Designing a minibinder against an Arthrobacter response regulator

The target was a response regulator transcription factor from Arthrobacter, possibly a single domain of the protein.

Target sequence: MGTQGRCVVIEEDPDIRGLLCLALSRAGFNVKTESTGAAGVHAVAEDEHVELVTVDVALPDLRGSTVLHALREVSRVPILVISARAEPVDRLTALESGATAYLTKPFRLRELQDLVHTLAPAK

Starting binder sequence: MDEERIERLAEIAFIYFGPDDSPEVREEVKKEVKSAWPSIKGKSVEELLEVISKLLEQALKSQ

In silico complex, binder last:
């Protein structure tokens, strides 16, 4: 039994999706993964128990800002953007589009774990 | 094919679980994964990365 709630991971790359699933499961979340923006938004809309969303903005079907706006139409939960783009403008754009926090790749697992526990504290 | 897959997964495990600069450890782990591949290749990506991260931890302790 995990001490964290449900997390939806939206990531197109199956290897990074597996990495995030492993890392967030180790952080105590019940993880559901989706490979497209549309599937991710649907999963969040359909599950009231989602407490955290992670979004890698390099999605095939939706631009990063579009998926963030769509997520905010269906949920108020914390959204962590994960991105290879490290420029300040990219971080600012994500936050302005509804992201709660921004994490650049590559990251250390401890950095991810600390951040998500701040965003979605254990109950 | 299998070689490319092993290389990709080892790279991910090294970047996210490993030290910043340890090419010997990376090569040792890749060799161990290649040896085990026939028995583990059917696992999910998450399961494969878990196995590889444990091999990486063991190799780091041996260094």
């Amino acid at each position: 039994m995990g001490t964290q709630g449900r997390c939806v991971v939206i990531e197109e790359d199956p290897d990074i999706r597996g990495l995030l699933c492993l890392a967030l499961s180790r952080a105590g979340f019940n993880v559901k993964t989706e490979s497209t923006g549309a599937a991710g938004v649907h999963a969040v809309a359909e599950d009231e128990h989602v407490e955290l969303v992670t979004v890698d903005v390099a999605l095939p079907d939706l631009r990063g800002s579009t998926v963030l706006h769509a997520l905010r139409e269906v949920s108020r939960v914390p959204i962590l953007v994960i991105s290879a783009r490290a420029e300040p403008v990219d971080r600012l754009t994500a936050l302005e589009s509804g992201a709660t926090a921004y994490l650049t790749k590559p990251f250390r697992l401890r950095e991810l774990q600390d951040l998500v526990h701040t965003l979605a504290p254990a109950k | 094919m299998d070689e490319e897959r092993i290389e990709r997964l080892a790279e991910i495990a090294f970047i996210y679980f490993g030290p910043d600069d340890s090419p010997e450890v990376r090569e040792e782990v890749k060799k161990e994964v290649k040896s085990a591949w026939p028995s583990i290749k059917g696992k999910s990506v998450e399961e494969l990365l878990e196995v590889i991260s444990k091999l990486l931890e063991q190799a780091l302790k041996s260094q």

All structures and binding outcomes described here were estimated by computation, and none has been measured.

Step 1 introduced Pro19Gly, which was predicted to diminish binding. Binder Pro19 lay in a loop and only grazed target Arg108, and the glycine variant could not be placed on the target with confidence. So marginal a contact did not explain the result, although trading a rigid residue for a flexible one may have loosened the loop in this sequence. The starting design remained the incumbent, the best design so far.

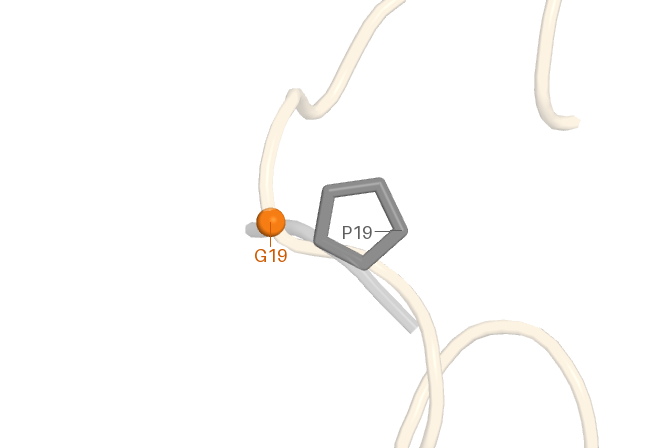
Pro19Gly laid onto the earlier design's pose, with no target residue close enough to draw; in close-ups the old side chain is gray, the new one orange and target residues blue. The close-ups each come from a single predicted structure, whose polar contacts are dashed; only those that persist from model to model count as bonds in the text.

In step 2, Phe17Ile gave a poorer predicted binder. From the binder's first helix, Phe17 had packed against target Leu19, Leu22 and Leu109, whereas the variant had no reliable pose. The smaller, branched isoleucine perhaps covered this leucine patch less well in the starting sequence. The edit was dropped.

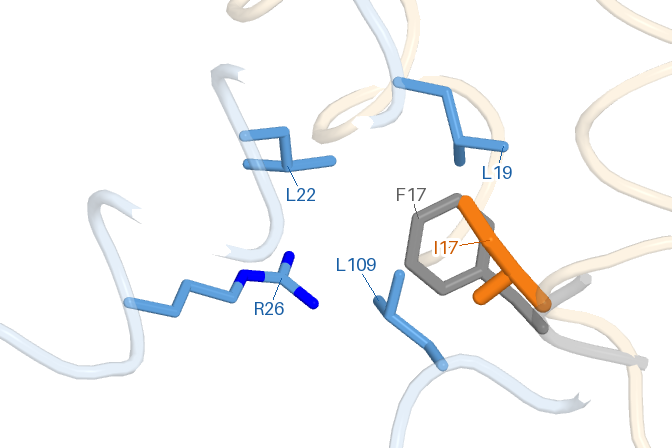
Phe17Ile with target Leu19, Leu22, Arg26 and Leu109.

Arg8Val, in step 3, was predicted to be damaging. Binder Arg8, also in the first helix, had formed salt bridges with target Asp13 and Asp15. Valine is short and uncharged and can make no such pairing, which probably explained why no convincing complex emerged. Arginine was retained.

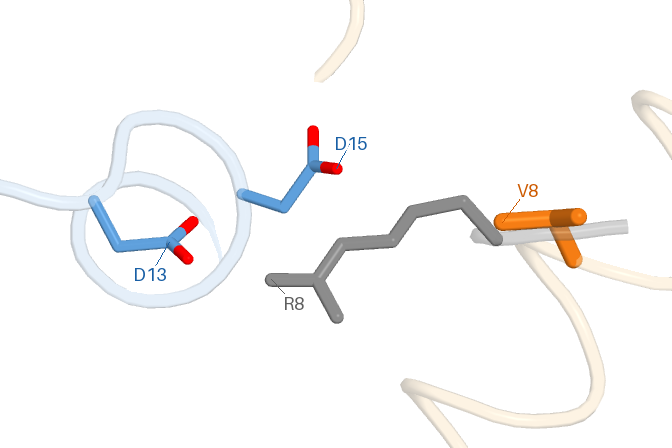
Arg8Val with target Asp13 and Asp15.

Step 4 made the edit Met1Ser, and the variant was predicted to bind more tightly. Neither residue, at the binder's amino terminus, made a steady contact with the target, so the contacts offered no explanation. This variant became the incumbent.

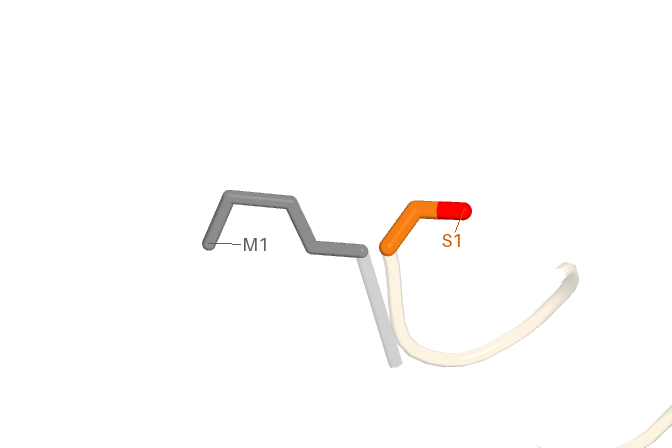
Met1Ser, with no target residue near enough to be shown.

Step 5 tried Phe17Ile on the new incumbent, and it was predicted to weaken binding. This time a pose was obtained, in which binder Ile17 kept the packing on target Leu19 but lost that on Leu22 and Leu109. Binder Tyr16 gained packing on target Ile16 and a backbone-to-backbone hydrogen bond with target Leu109, apparently too little to compensate. Phenylalanine stayed.

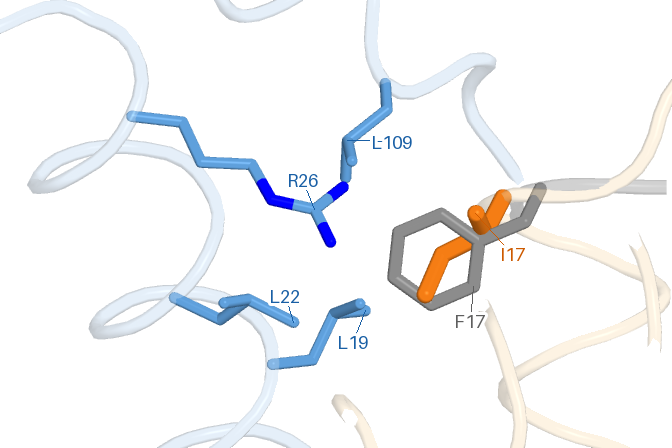
Phe17Ile beside target Leu19, Leu22, Arg26 and Leu109.

In step 6, Val45Ala was predicted to be tolerated, with little change either way. Val45, in the binder's third helix, had packed on target Asp15 and Gly18; alanine only brushed these residues and target Pro14. Meanwhile, binder Ile12 gained packing on target Ile16, and binder Glu46 on target Gly18, which may have offset the lost bulk. The incumbent was unchanged.

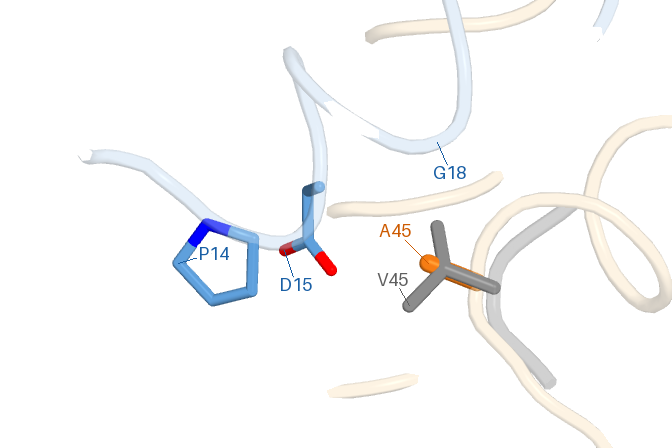
Val45Ala with target Pro14, Asp15 and Gly18.

Step 7 combined Gly18Ala/Leu49Phe and produced a much poorer predicted binder. In the incumbent, binder Gly18 made a backbone hydrogen bond from its loop to target Arg108, and binder Leu49, in the third helix, packed on target Leu19. The variant had no dependable pose. Both edits added bulk at the interface, but this step alone could not assign the loss to either, and both were discarded.

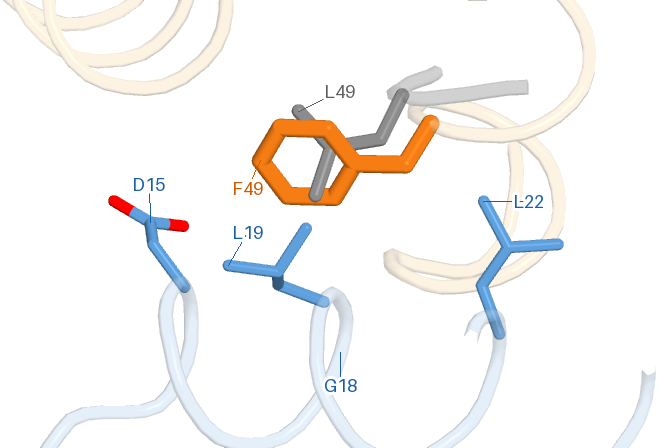
The Leu49Phe edit of the pair, with target Asp15, Gly18, Leu19 and Leu22.

Glu4Ala/Val45Pro, in step 8, was predicted to boost binding. Position 4, in the binder's first helix, had no steady target contact before or after. Binder Pro45 packed on target Pro14, where valine had rested on Asp15 and Gly18, and binder Glu46 gained packing on target Gly18. The meeting of proline rings may have provided a compact nonpolar contact, while removing a glutamate may have eased the approach to the target's aspartates. Neither edit was tested alone, so the credit stayed with the pair, which entered the incumbent.

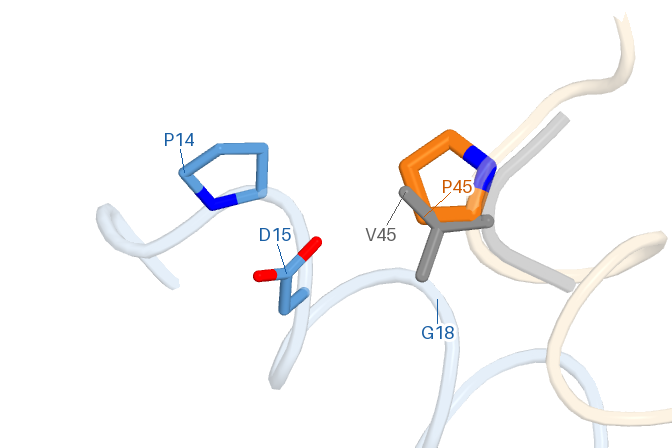
The Val45Pro edit of the pair, with target Pro14, Asp15 and Gly18.

With Arg8Lys in step 9, the binder was predicted to bind more weakly. Lysine preserved the salt bridges to target Asp13 and Asp15 and also packed on Asp15. Binder Leu9 gained packing on target Asp15, and binder Ile12 on target Ile16, so the contacts showed no obvious loss. Together with the valine result, this suggested that charge alone was not enough, and that arginine's broad guanidinium group might engage the carboxylates better. Arg8 was kept.

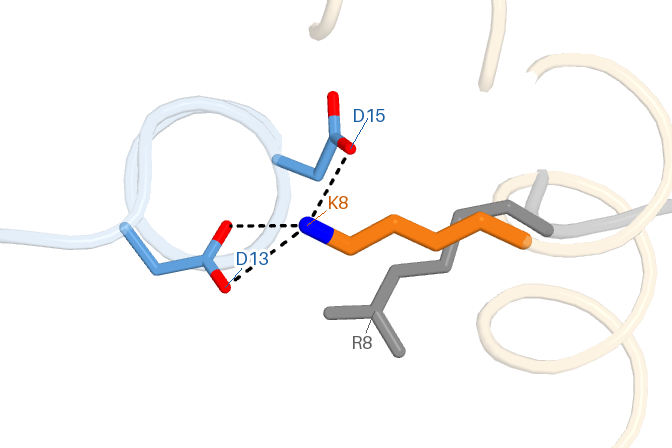
Arg8Lys with target Asp13 and Asp15.

Step 10 introduced Leu49Glu, which was predicted to be severely damaging. Binder Leu49 had packed on target Leu19, and with glutamate there the complex could no longer be modelled confidently. A carboxylate pressed against a leucine would lose hydrating water without gaining a partner, and nearby target Asp15 might also repel it. The edit was rejected.

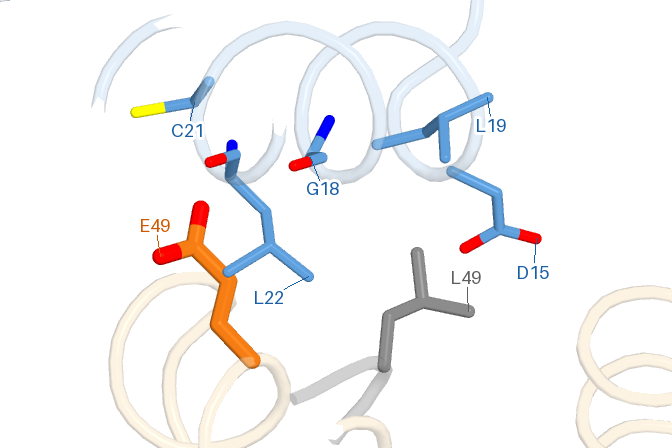
Leu49Glu laid onto the earlier design's pose, with target Asp15, Gly18, Leu19, Cys21 and Leu22.

Step 11 returned to Phe17Ile, which was now predicted to be advantageous. Binder Ile17 gave up the phenylalanine's contact with target Leu22 but held both Leu19 and Leu109, the latter having been lost in step 5. Binder Ile12 and Tyr16 each gained packing on target Ile16. The only sequence difference from step 5 was Glu4Ala/Val45Pro, so that pair may have shifted the binder into a position that suited the smaller side chain. The value of an edit evidently depended on the surrounding sequence. Ile17 was carried forward.

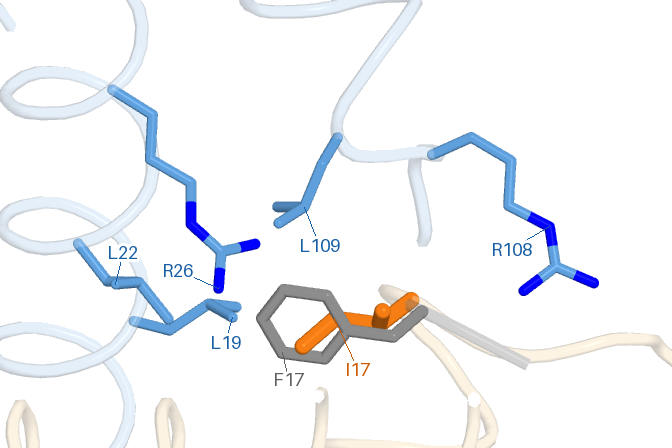
Phe17Ile with target Leu19, Leu22, Arg26, Arg108 and Leu109.

In step 12, Leu49Phe yielded a better predicted binder. Binder Phe49 kept the packing on target Leu19 and extended it to Asp15. Binder Tyr16 gained packing on target Leu109, while binder Ile12 lost its contact with target Leu19. The larger ring plausibly covered more of the target helix while keeping the site nonpolar, perhaps using room freed by Phe17Ile. Because the surrounding sequence had changed since step 7, this did not establish that Gly18Ala alone had caused that earlier loss. Phe49 joined the incumbent.

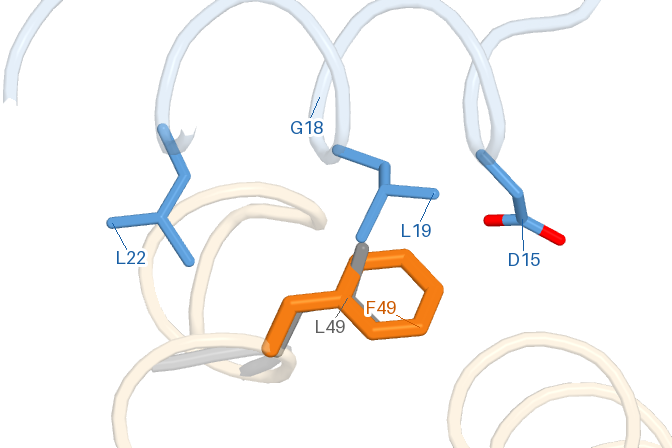
Leu49Phe with target Asp15, Gly18, Leu19 and Leu22.

Glu50Ala, in step 13, left predicted binding about the same. At this position in the binder's third helix, alanine packed on target Leu22 just as glutamate had, suggesting that the carboxylate contributed little. Binder Asp20 gained a backbone hydrogen bond to target Arg108 and binder Pro45 gained packing on target Asp15, while binder Tyr16 lost its packing on target Pro106. The incumbent kept Glu50.

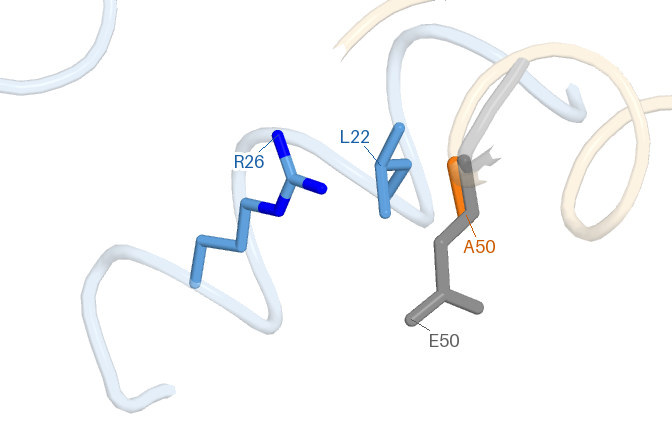
Glu50Ala with target Leu22 and Arg26.

Step 14 paired Phe49Glu/Ser53Gly, and the variant was predicted to bind far more weakly. Binder Phe49 had packed on target Asp15 and Leu19, and Ser53, a turn further along the same helix, had hydrogen-bonded to target Arg26. No trustworthy pose remained. Step 10 made the glutamate a likely cause, but glycine also removed a hydroxyl group and tends to destabilize helices, and its share could not be separated. Neither edit was kept.

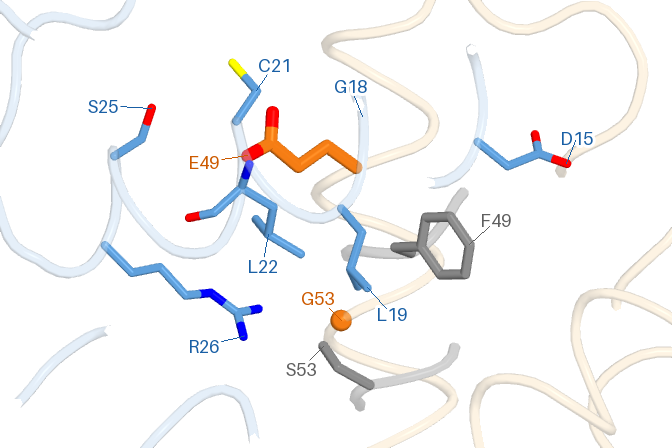
Phe49Glu/Ser53Gly laid onto the earlier design's pose, with target Asp15, Gly18, Leu19, Cys21, Leu22, Ser25 and Arg26.

In step 15, Ser62Ala was predicted to be neutral. This position, near the end of the binder's third helix, had no steady target contact with either side chain, consistent with the lack of effect. The incumbent stood.

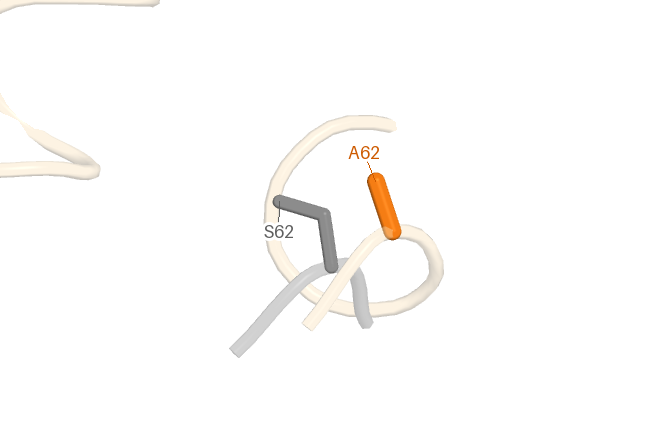
Ser62Ala, with no target residue close enough to appear.

Step 16 revisited Pro19Gly, and the variant was predicted to bind more tightly. In the incumbent, binder Pro19 had by then acquired a backbone hydrogen bond to target Arg108. Glycine made only glancing contact with that arginine, and binder Tyr16 lost its packing on target Ile16, so the contacts did not account for the gain. Loop flexibility that had been unhelpful in step 1 may have become useful once the neighboring interface was repacked. Gly19 was adopted.

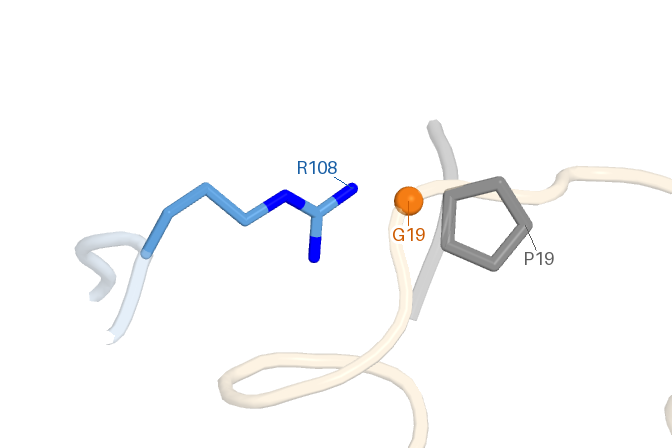
Pro19Gly with target Arg108.

Arg5Val, in step 17, was predicted to diminish binding sharply. Binder Arg5 had reached from the first helix to form a salt bridge with target Asp15, and the valine variant lacked a credible pose. As at position 8, a short nonpolar side chain probably left the acidic patch without a partner it needed. Arg5 was retained.

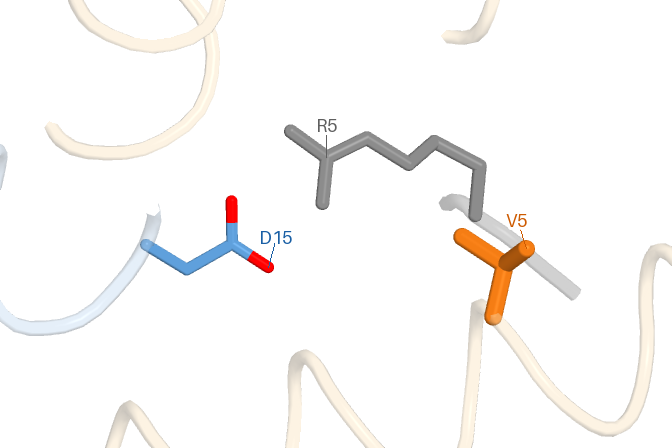
Arg5Val with target Asp15.

Step 18 tested Gly18Ala alone and gave a poorer predicted binder. The backbone hydrogen bond from binder position 18 to target Arg108 survived, but binder Tyr16 lost its packing on target Leu109. Glycine can adopt backbone angles that are costly for alanine, so the added methyl group may have strained the loop leaving the first helix, an interpretation also consistent with step 7. The edit was not kept.

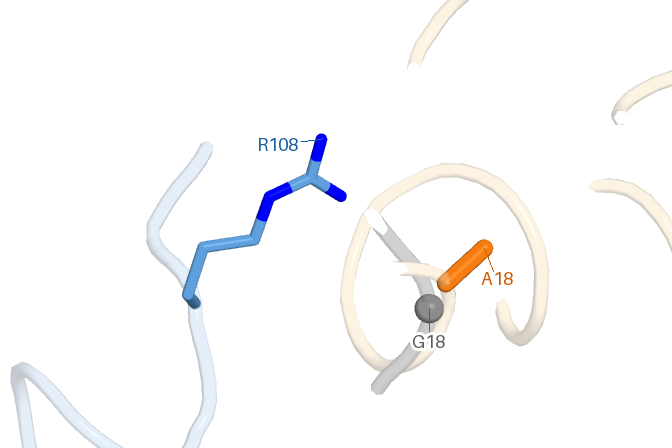
Gly18Ala with target Arg108.

The best design overall was the incumbent from step 16, carrying Met1Ser/Glu4Ala/Phe17Ile/Pro19Gly/Val45Pro/Leu49Phe. It was a far better predicted binder than the starting design, and its interface was modelled with confidence.

Final binder sequence: SDEARIERLAEIAFIYIGGDDSPEVREEVKKEVKSAWPSIKGKSPEELFEVISKLLEQALKSQ

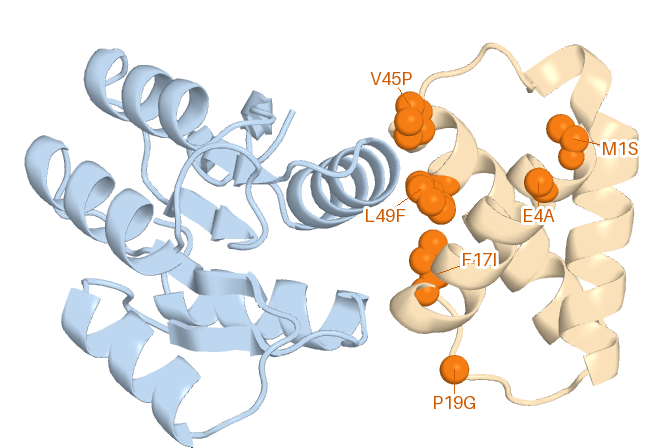
The whole final complex, with the target pale blue, the binder pale orange and the side chains that differ from the start as orange spheres.

Against this target, the predictions favored arginines at binder positions 5 and 8, facing the acidic patch of target Asp13 and Asp15. They also favored a nonpolar core around target Leu19, formed by binder Tyr16, Ile17 and Phe49, with Tyr16 and Ile17 also reaching target Leu109. Beside this core, binder Ile12 packed on target Asp15 and Ile16, and binder Ile15 and Tyr16 on target Pro106. Backbone hydrogen bonds linked binder Phe14, Ile15 and Gly18 to target Arg108, and binder Tyr16 to target Leu109. Along the binder's third helix, Pro45 met target Pro14, Glu46 and Glu50 lay against target Leu22, and Ser53 hydrogen-bonded to target Arg26. Binder positions 12, 14 to 16 and 46 were never varied, so their preferences remained untested.

The predictions argued against valine in place of either arginine, lysine at binder position 8, glutamate at 49 and alanine at 18, whereas alanine was tolerated at 45, 50 and 62. They favored isoleucine at 17 and glycine at 19 only after other edits were in place, so those choices were best judged together with the rest of the binder.